The target was a STAS domain-containing protein from Beijerinckiaceae, possibly a single domain of the full protein. A nanobody (VHH) was designed against a site formed by its strands and neighbouring loops. Nothing was tested at the bench: all structures and effects on binding were computed.

Target sequence: MGETQGNTAPSNRAQEPRRARIVELPAALDLKAAAPLVAELLACRGDELLVDASRVERLGGQCLQALMSAAMTWKADELPLAIVDASQDFIDGLRRFGVALEDLTDRDFTK

Starting nanobody: QVQLQESGGGLVQAGGSLRLSCAASGTDFIIIMMGWYRQAPGKEREFVAAIMSGGSTDYADSVKGRFTISRDNAKNTVYLQMNSLKPEDTAVYYCAVIVRRRGDPYAYIYWGQGTQVTVSS

Numbering runs sequentially along each chain, not by an antibody scheme. Initially, binder CDR3 lay along target residues 17–22, pairing through the backbone. CDR2 met the target's Val84, Asp85 and Arg107, and framework residues met its C-terminal tail. Each variant was built on the best design so far, called the baseline.

## Variant 1: Ile109Gly

Binder Ile109, in CDR3, paired its backbone with target Arg18 and rested against the target's Arg18, Phe109 and Thr110. Think of Ile109Gly as a predicted downgrade to binding. Glycine kept the backbone bond but lost the packing, probably leaving a gap between these two target segments. The baseline stayed.

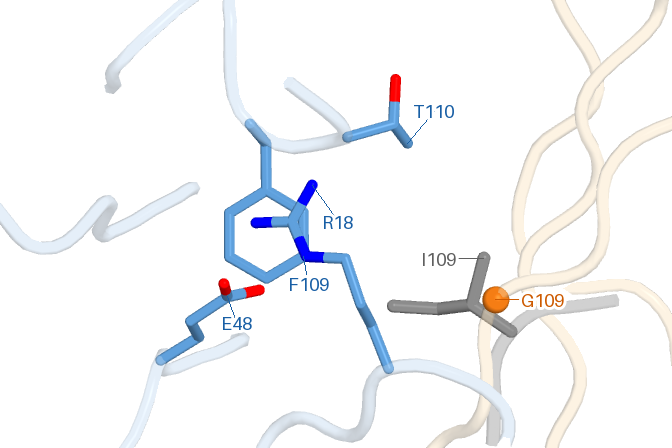
Ile109Gly near target Arg18, Phe109 and Thr110, with the old side chain gray, the new one orange and target residues blue. Each close-up shows one of several predicted models, with close polar atoms joined by dashes; the description keeps to bonds found in a majority of the models.

## Variant 2: Ala107Leu

Binder Ala107, in CDR3, shared a backbone hydrogen bond with target Ala20 and touched target Ile22. Ala107Leu brought a large loss in predicted affinity and was discarded. The complex could not be modelled reliably, so crowding by the larger side chain was only a possible explanation.

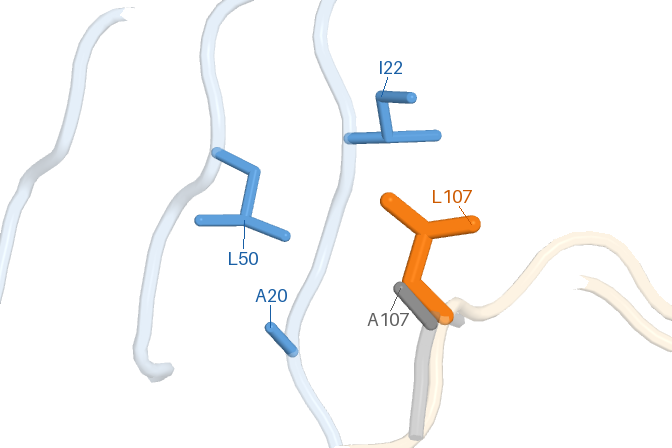
Ala107Leu with target Ala20, Ile22 and Leu50.

## Variant 3: Tyr59Phe

Binder Tyr59, in CDR2, hydrogen-bonded to target Arg107 through its backbone. In the model, Tyr59Phe looked neither better nor worse than the baseline and was not kept. Phenylalanine only grazed that arginine, suggesting that neither the hydroxyl nor the bond mattered much.

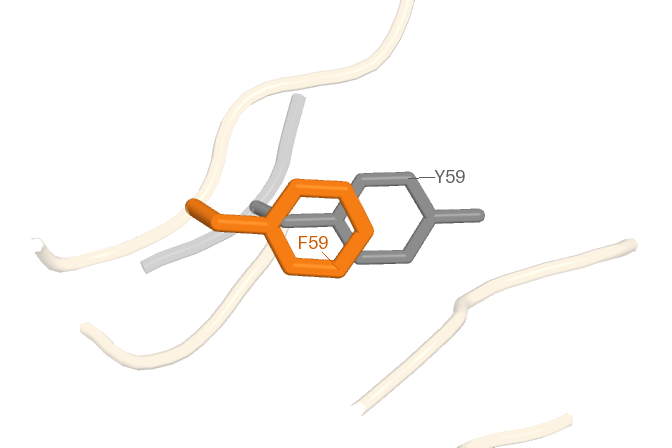
Tyr59Phe, with no target residue close enough to draw.

## Variant 4: Tyr106Asp

Binder Tyr106, in CDR3, lay across target Arg19, Ala20 and Arg21. For Tyr106Asp, predicted binding fell below the baseline, which stayed. Aspartate reached only Arg19. Despite the nearby arginines, a small acid apparently could not substitute for a broad ring.

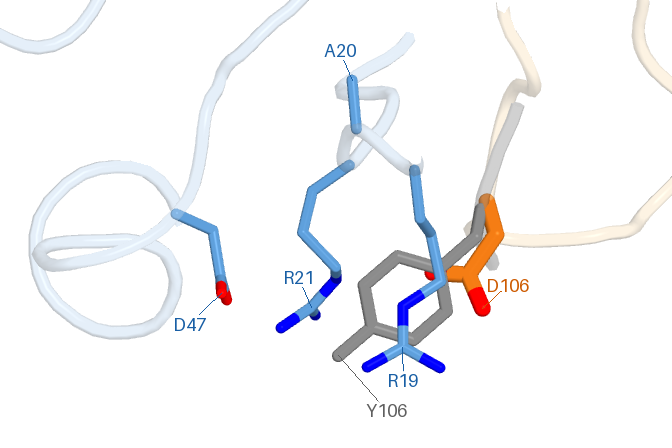
Tyr106Asp with target Arg19, Ala20, Arg21 and Asp47.

## Variant 5: Gly54Asn

Binder Gly54, in CDR2, offered only a backbone hydrogen bond to target Asp85. Against the baseline, Gly54Asn was predicted to bind tighter. Asparagine kept that bond, leaned on Asp85 and hydrogen-bonded to the backbone of target Asp85 and Ala86. Its amide probably suited the loop's available polar groups. This became the baseline.

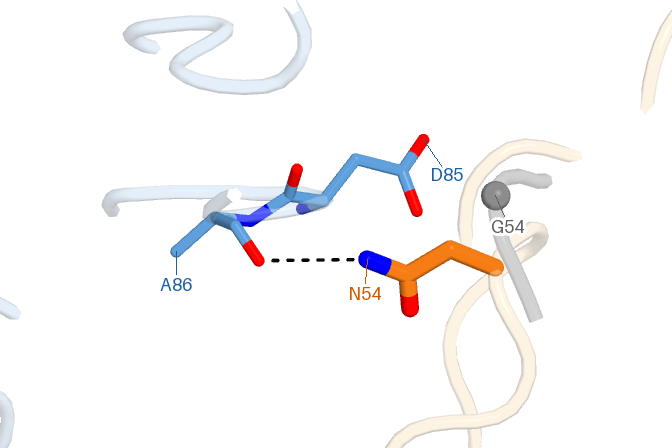
Gly54Asn with target Asp85 and Ala86.

## Variant 6: Asn54Thr/Tyr59Gln/Ile109Asp

In this baseline, binder Asn54 bonded to the target's Asp85 loop, Tyr59 grazed target Arg107, and Ile109 touched the target's Arg18, Arg19, Phe109 and Thr110. Predicted binding after Asn54Thr/Tyr59Gln/Ile109Asp was greatly reduced, and the set was dropped.

Thr54 touched target Asp85 without hydrogen bonding, while Gln59 made a backbone bond to target Arg107. Asp109 formed a salt bridge with target Arg18 but lost the other packing partners. Lost bonds and lost nonpolar contact may both have contributed, but their shares could not be separated.

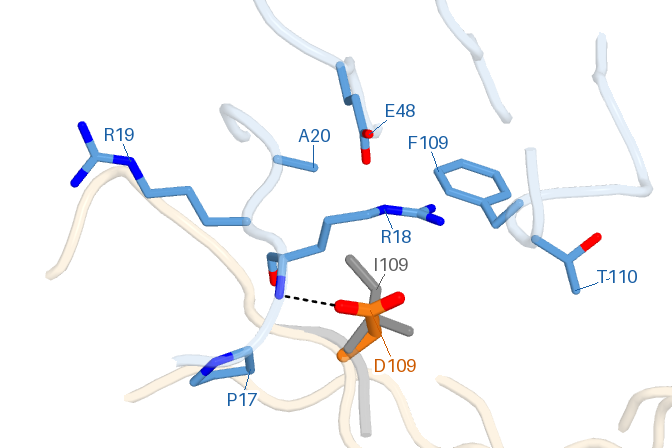
Ile109Asp with target residues including Arg18, Glu48, Phe109 and Thr110.

## Variant 7: Tyr110Phe

Binder Tyr110, in CDR3, rested against target Pro17. Think of Tyr110Phe as neutral for predicted binding. Phenylalanine kept the contact, so the ring probably sufficed without its hydroxyl. The baseline was unchanged.

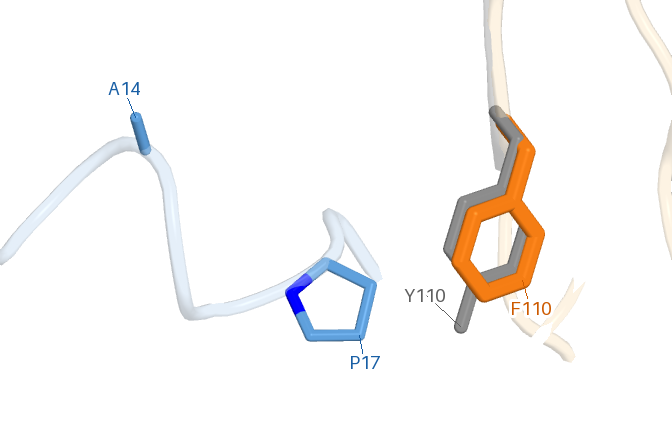
Tyr110Phe with target Ala14 and Pro17.

## Variant 8: Met33Tyr

Binder Met33, in CDR1, made marginal contact with target Thr110. Met33Tyr gave no appreciable change in predicted affinity and was not adopted. Tyrosine settled against that threonine, but binder Ile32 lost contact with target Val84, perhaps cancelling any benefit.

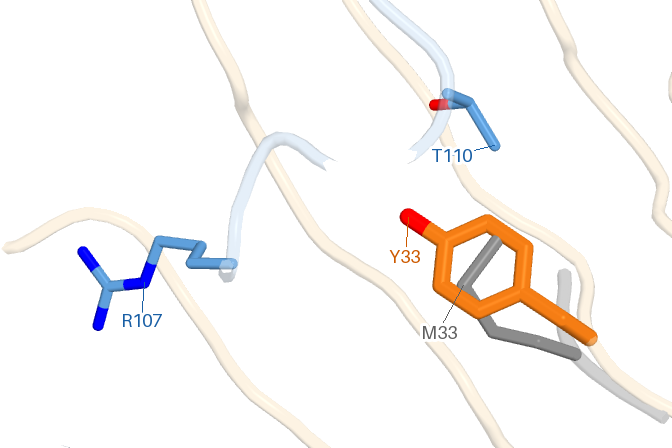
Met33Tyr with target Arg107 and Thr110.

## Variant 9: Ile30Ser/Met52Glu/Tyr108Glu

Binder Ile30, in CDR1, had no consistent target contact. Met52, in CDR2, touched target Val84, and Tyr108, in CDR3, touched target Pro17 and Arg19. Ile30Ser/Met52Glu/Tyr108Glu looked like a better binder in the model and became the baseline.

Ser30 likewise made no lasting contact. Glu52 kept target Val84 and added packing against target Asp85 and a hydrogen bond to its backbone, although this brought two negative charges together. Glu108 retained only target Pro17. Elsewhere, binder Tyr106 gained packing and a hydrogen bond with target Asp47. The new bonds may have helped, but no single replacement could be credited.

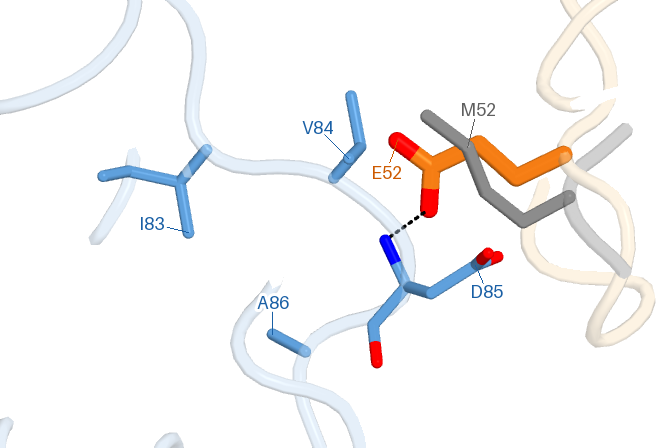
Met52Glu with target Ile83, Val84, Asp85 and Ala86.

## Variant 10: Glu52Met/Asn54Gly/Glu108Tyr

Binder Glu52 and Asn54 engaged the target's Asp85 loop, and Glu108 touched target Pro17. For Glu52Met/Asn54Gly/Glu108Tyr, the predicted result was a loss relative to the baseline, which stayed.

These reversions left only Ser30 differing from the start. Tyr108 regained target Arg19, but Met52 touched only target Val84, Gly54 kept only its backbone bond, and binder Tyr106 lost its bond to target Asp47. Ser30 alone therefore seemed insufficient to explain the accumulated gains.

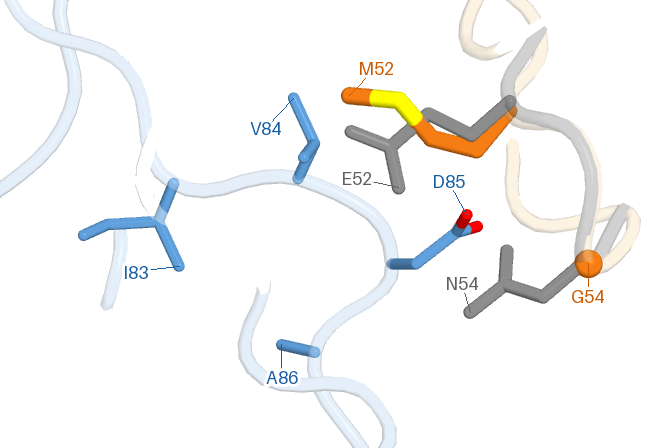
Glu52Met/Asn54Gly with target Ile83, Val84, Asp85 and Ala86.

## Variant 11: Ala107Tyr

Binder Ala107 still paired with target Ala20 and touched target Ile22. Against the baseline, Ala107Tyr was predicted to bind far more weakly and was rejected. Tyrosine kept the backbone bond and spread across target residues 20–22, Leu49, Leu50 and Phe109. However, contacts shifted as far away as the framework, and binder Glu52 lost its packing with target Asp85. The ring probably fitted only by displacing the nanobody.

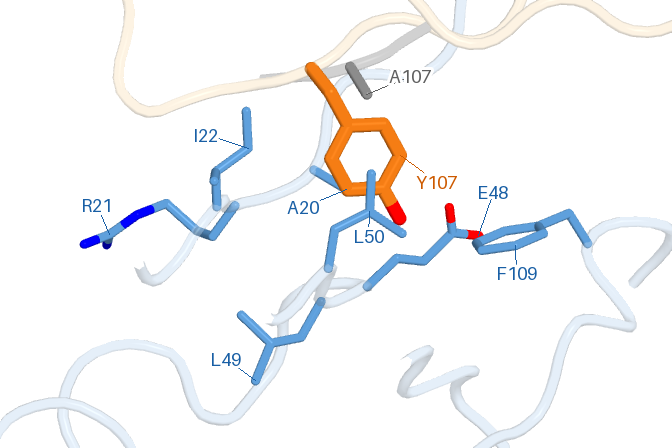
Ala107Tyr with target residues including Ala20, Ile22, Leu50 and Phe109.

## Variant 12: Ala96Thr

Binder Ala96, at the base of CDR3, only brushed target Thr110. Predicted binding after Ala96Thr was improved, making this the baseline. Threonine packed against that residue, and binder Trp111 gained a hydrogen bond to its backbone, while binder Tyr37 lost hold of it. The slightly larger side chain probably filled spare room and reseated the target's tail.

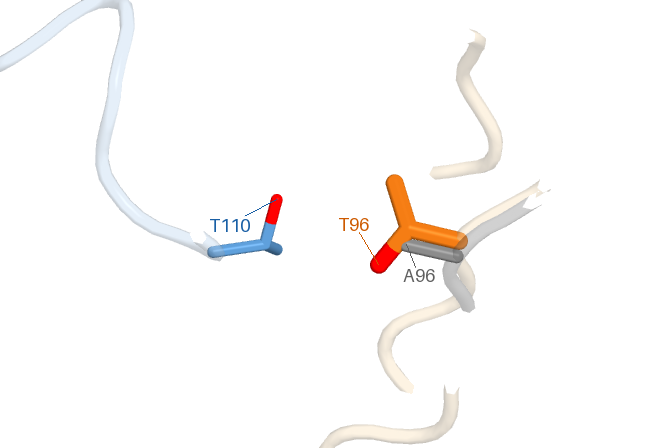
Ala96Thr with target Thr110.

## Variant 13: Arg100Glu

Binder Arg100, in CDR3, touched target Ile22 and formed salt bridges with target Glu24 and Asp52. Think of Arg100Glu as a neutral replacement for predicted binding. Glutamate lost the bridges and scarcely reached Ile22. The contacts did not explain this tolerance, although salt bridges open to water often contribute little. Arginine was retained.

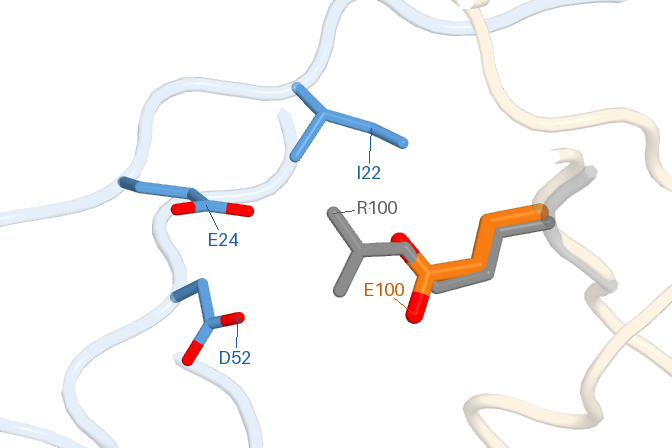
Arg100Glu with target Ile22, Glu24 and Asp52.

## Variant 14: Tyr59Phe

Binder Tyr59 again had its backbone bond to target Arg107 in this baseline. Tyr59Phe left predicted affinity about the same and was not kept. This time phenylalanine preserved the bond, and the hydroxyl again appeared dispensable.

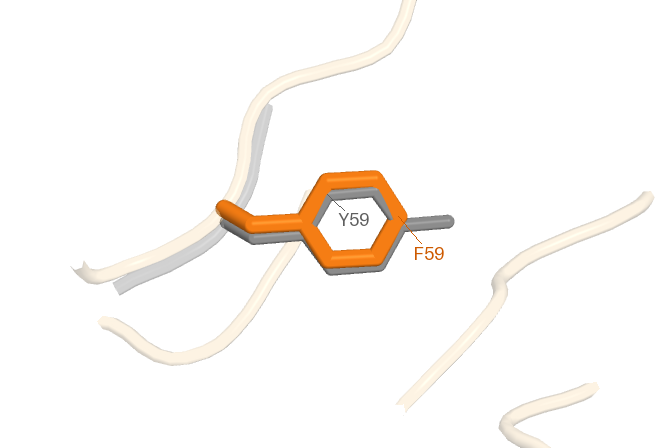
Tyr59Phe, with no target residue near enough to appear.

## Variant 15: Ile109Phe

Binder Ile109 sat against the target's Arg18, Phe109 and Thr110. In the model, Ile109Phe looked like a worse binder than the baseline, which stayed. The ring kept these contacts and the backbone bond, adding target Arg19 and Ala20. However, binder Ile98 lost target Leu50 and Thr110, and binder Asn54 lost its bond to the backbone of target Asp85. Alongside the glycine result, this suggested a space best filled by a medium-sized side chain.

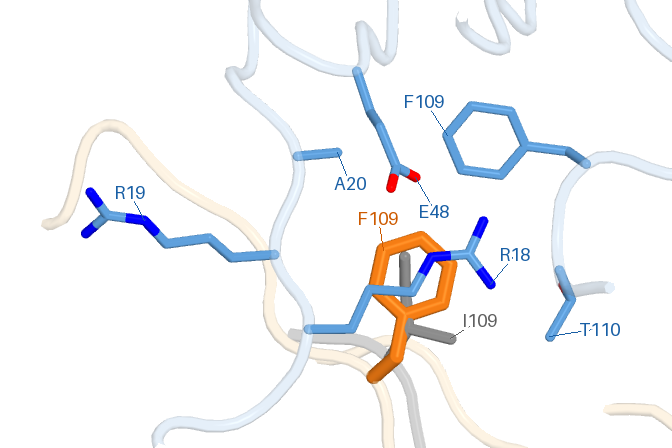
Ile109Phe with target residues including Arg18, Arg19, Phe109 and Thr110.

## Variant 16: Tyr106Phe

Binder Tyr106 covered target residues 19–21 and Asp47, also hydrogen-bonding to the latter. For Tyr106Phe, predicted binding was on a par with the baseline, which was retained. Phenylalanine kept the packing without the bond. Given the earlier loss with aspartate, the ring seemed to be what counted.

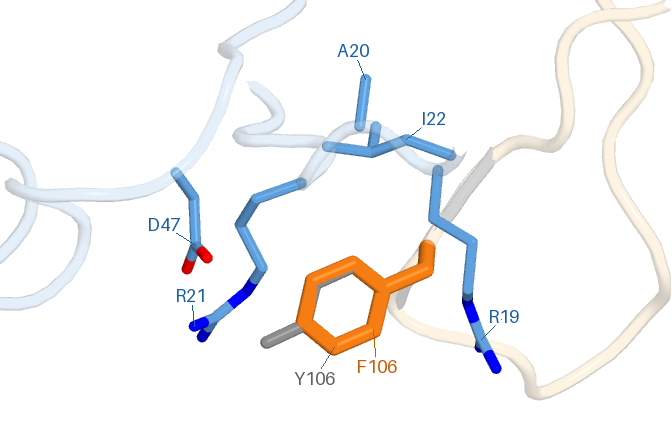
Tyr106Phe with target Arg19, Ala20, Arg21, Ile22 and Asp47.

## Variant 17: Asp104Ser

Binder Asp104, in CDR3, only skimmed target Ile22. Asp104Ser and the baseline were predicted to bind about equally, so aspartate stayed. Serine had no consistent target contact, and nearby interactions shifted without evident net cost. The position was probably peripheral.

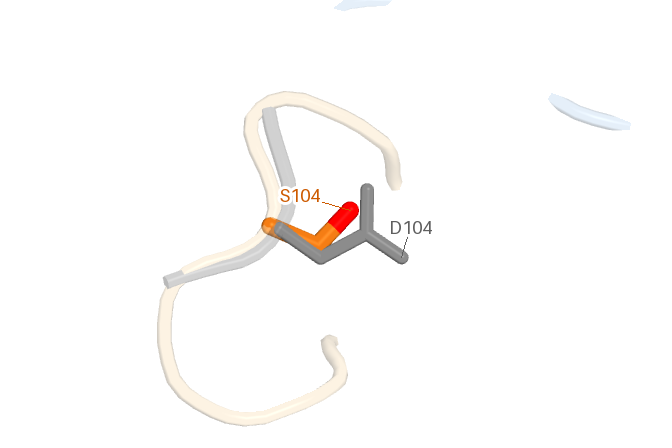
Asp104Ser, with no target residue within drawing range.

## Variant 18: Ala107Arg

Binder Ala107 remained paired with target Ala20, beside target Ile22. Predicted binding after Ala107Arg was sharply reduced, and the variant was discarded. Arginine kept those contacts, reached target Leu50 and formed a salt bridge with target Glu24. However, binder Pro105 lost its backbone bond to target Ile22, and binder Arg100 lost target Ile22 and Asp52. As with leucine and tyrosine, excess bulk was the likely problem.

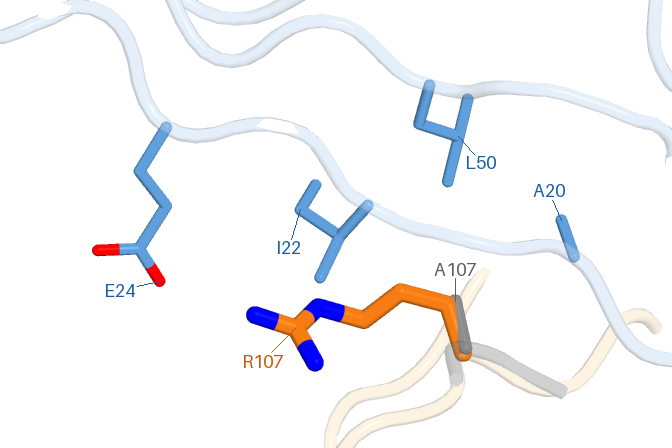
Ala107Arg with target Ala20, Ile22, Glu24 and Leu50.

## The resulting design

The best design was variant 12, carrying Ile30Ser/Met52Glu/Gly54Asn/Ala96Thr/Tyr108Glu. It was predicted to bind far better than the starting nanobody, and its interface was modelled with confidence.

Final nanobody: QVQLQESGGGLVQAGGSLRLSCAASGTDFSIIMMGWYRQAPGKEREFVAAIESNGSTDYADSVKGRFTISRDNAKNTVYLQMNSLKPEDTAVYYCTVIVRRRGDPYAEIYWGQGTQVTVSS

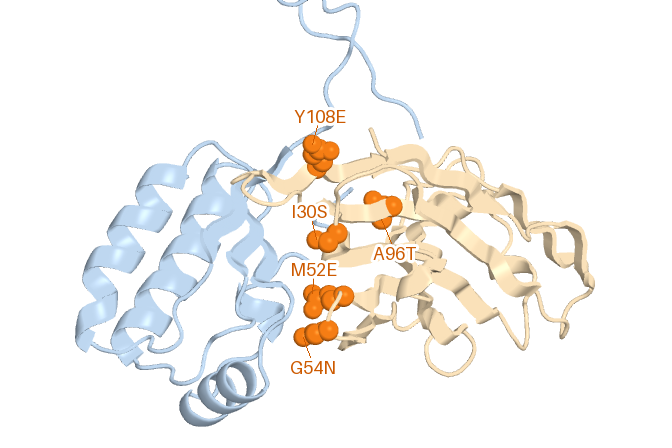
The final complex, with the target pale blue, the binder pale orange and side chains that differ from the start as orange spheres.

## What the target wants

The predictions favored a closely fitted CDR3, with binder residues 105, 107 and 109 pairing through the backbone with target Ile22, Ala20 and Arg18. The preferred binder side chains were an aromatic ring at 106, a small alanine at 107 and a medium hydrophobe, isoleucine, at 109. Binder Ile98 also packed against target Leu50, Phe109 and Thr110, but was never varied.

At the target's Asp85 loop, the predictions favored asparagine at binder 54, whose amide could bond to the backbone. At target Thr110, they favored threonine over alanine at binder 96. Binder Ser30, Glu52 and Glu108 were supported only as a group. The hydroxyls of binder Tyr59, Tyr106 and Tyr110 and the salt bridges of binder Arg100 appeared optional.

The predictions argued against bulk at binder 107, glycine or phenylalanine at 109, and aspartate in place of the ring at 106. Extra contacts or a new salt bridge did not raise predicted affinity when they came at the expense of the surrounding fit.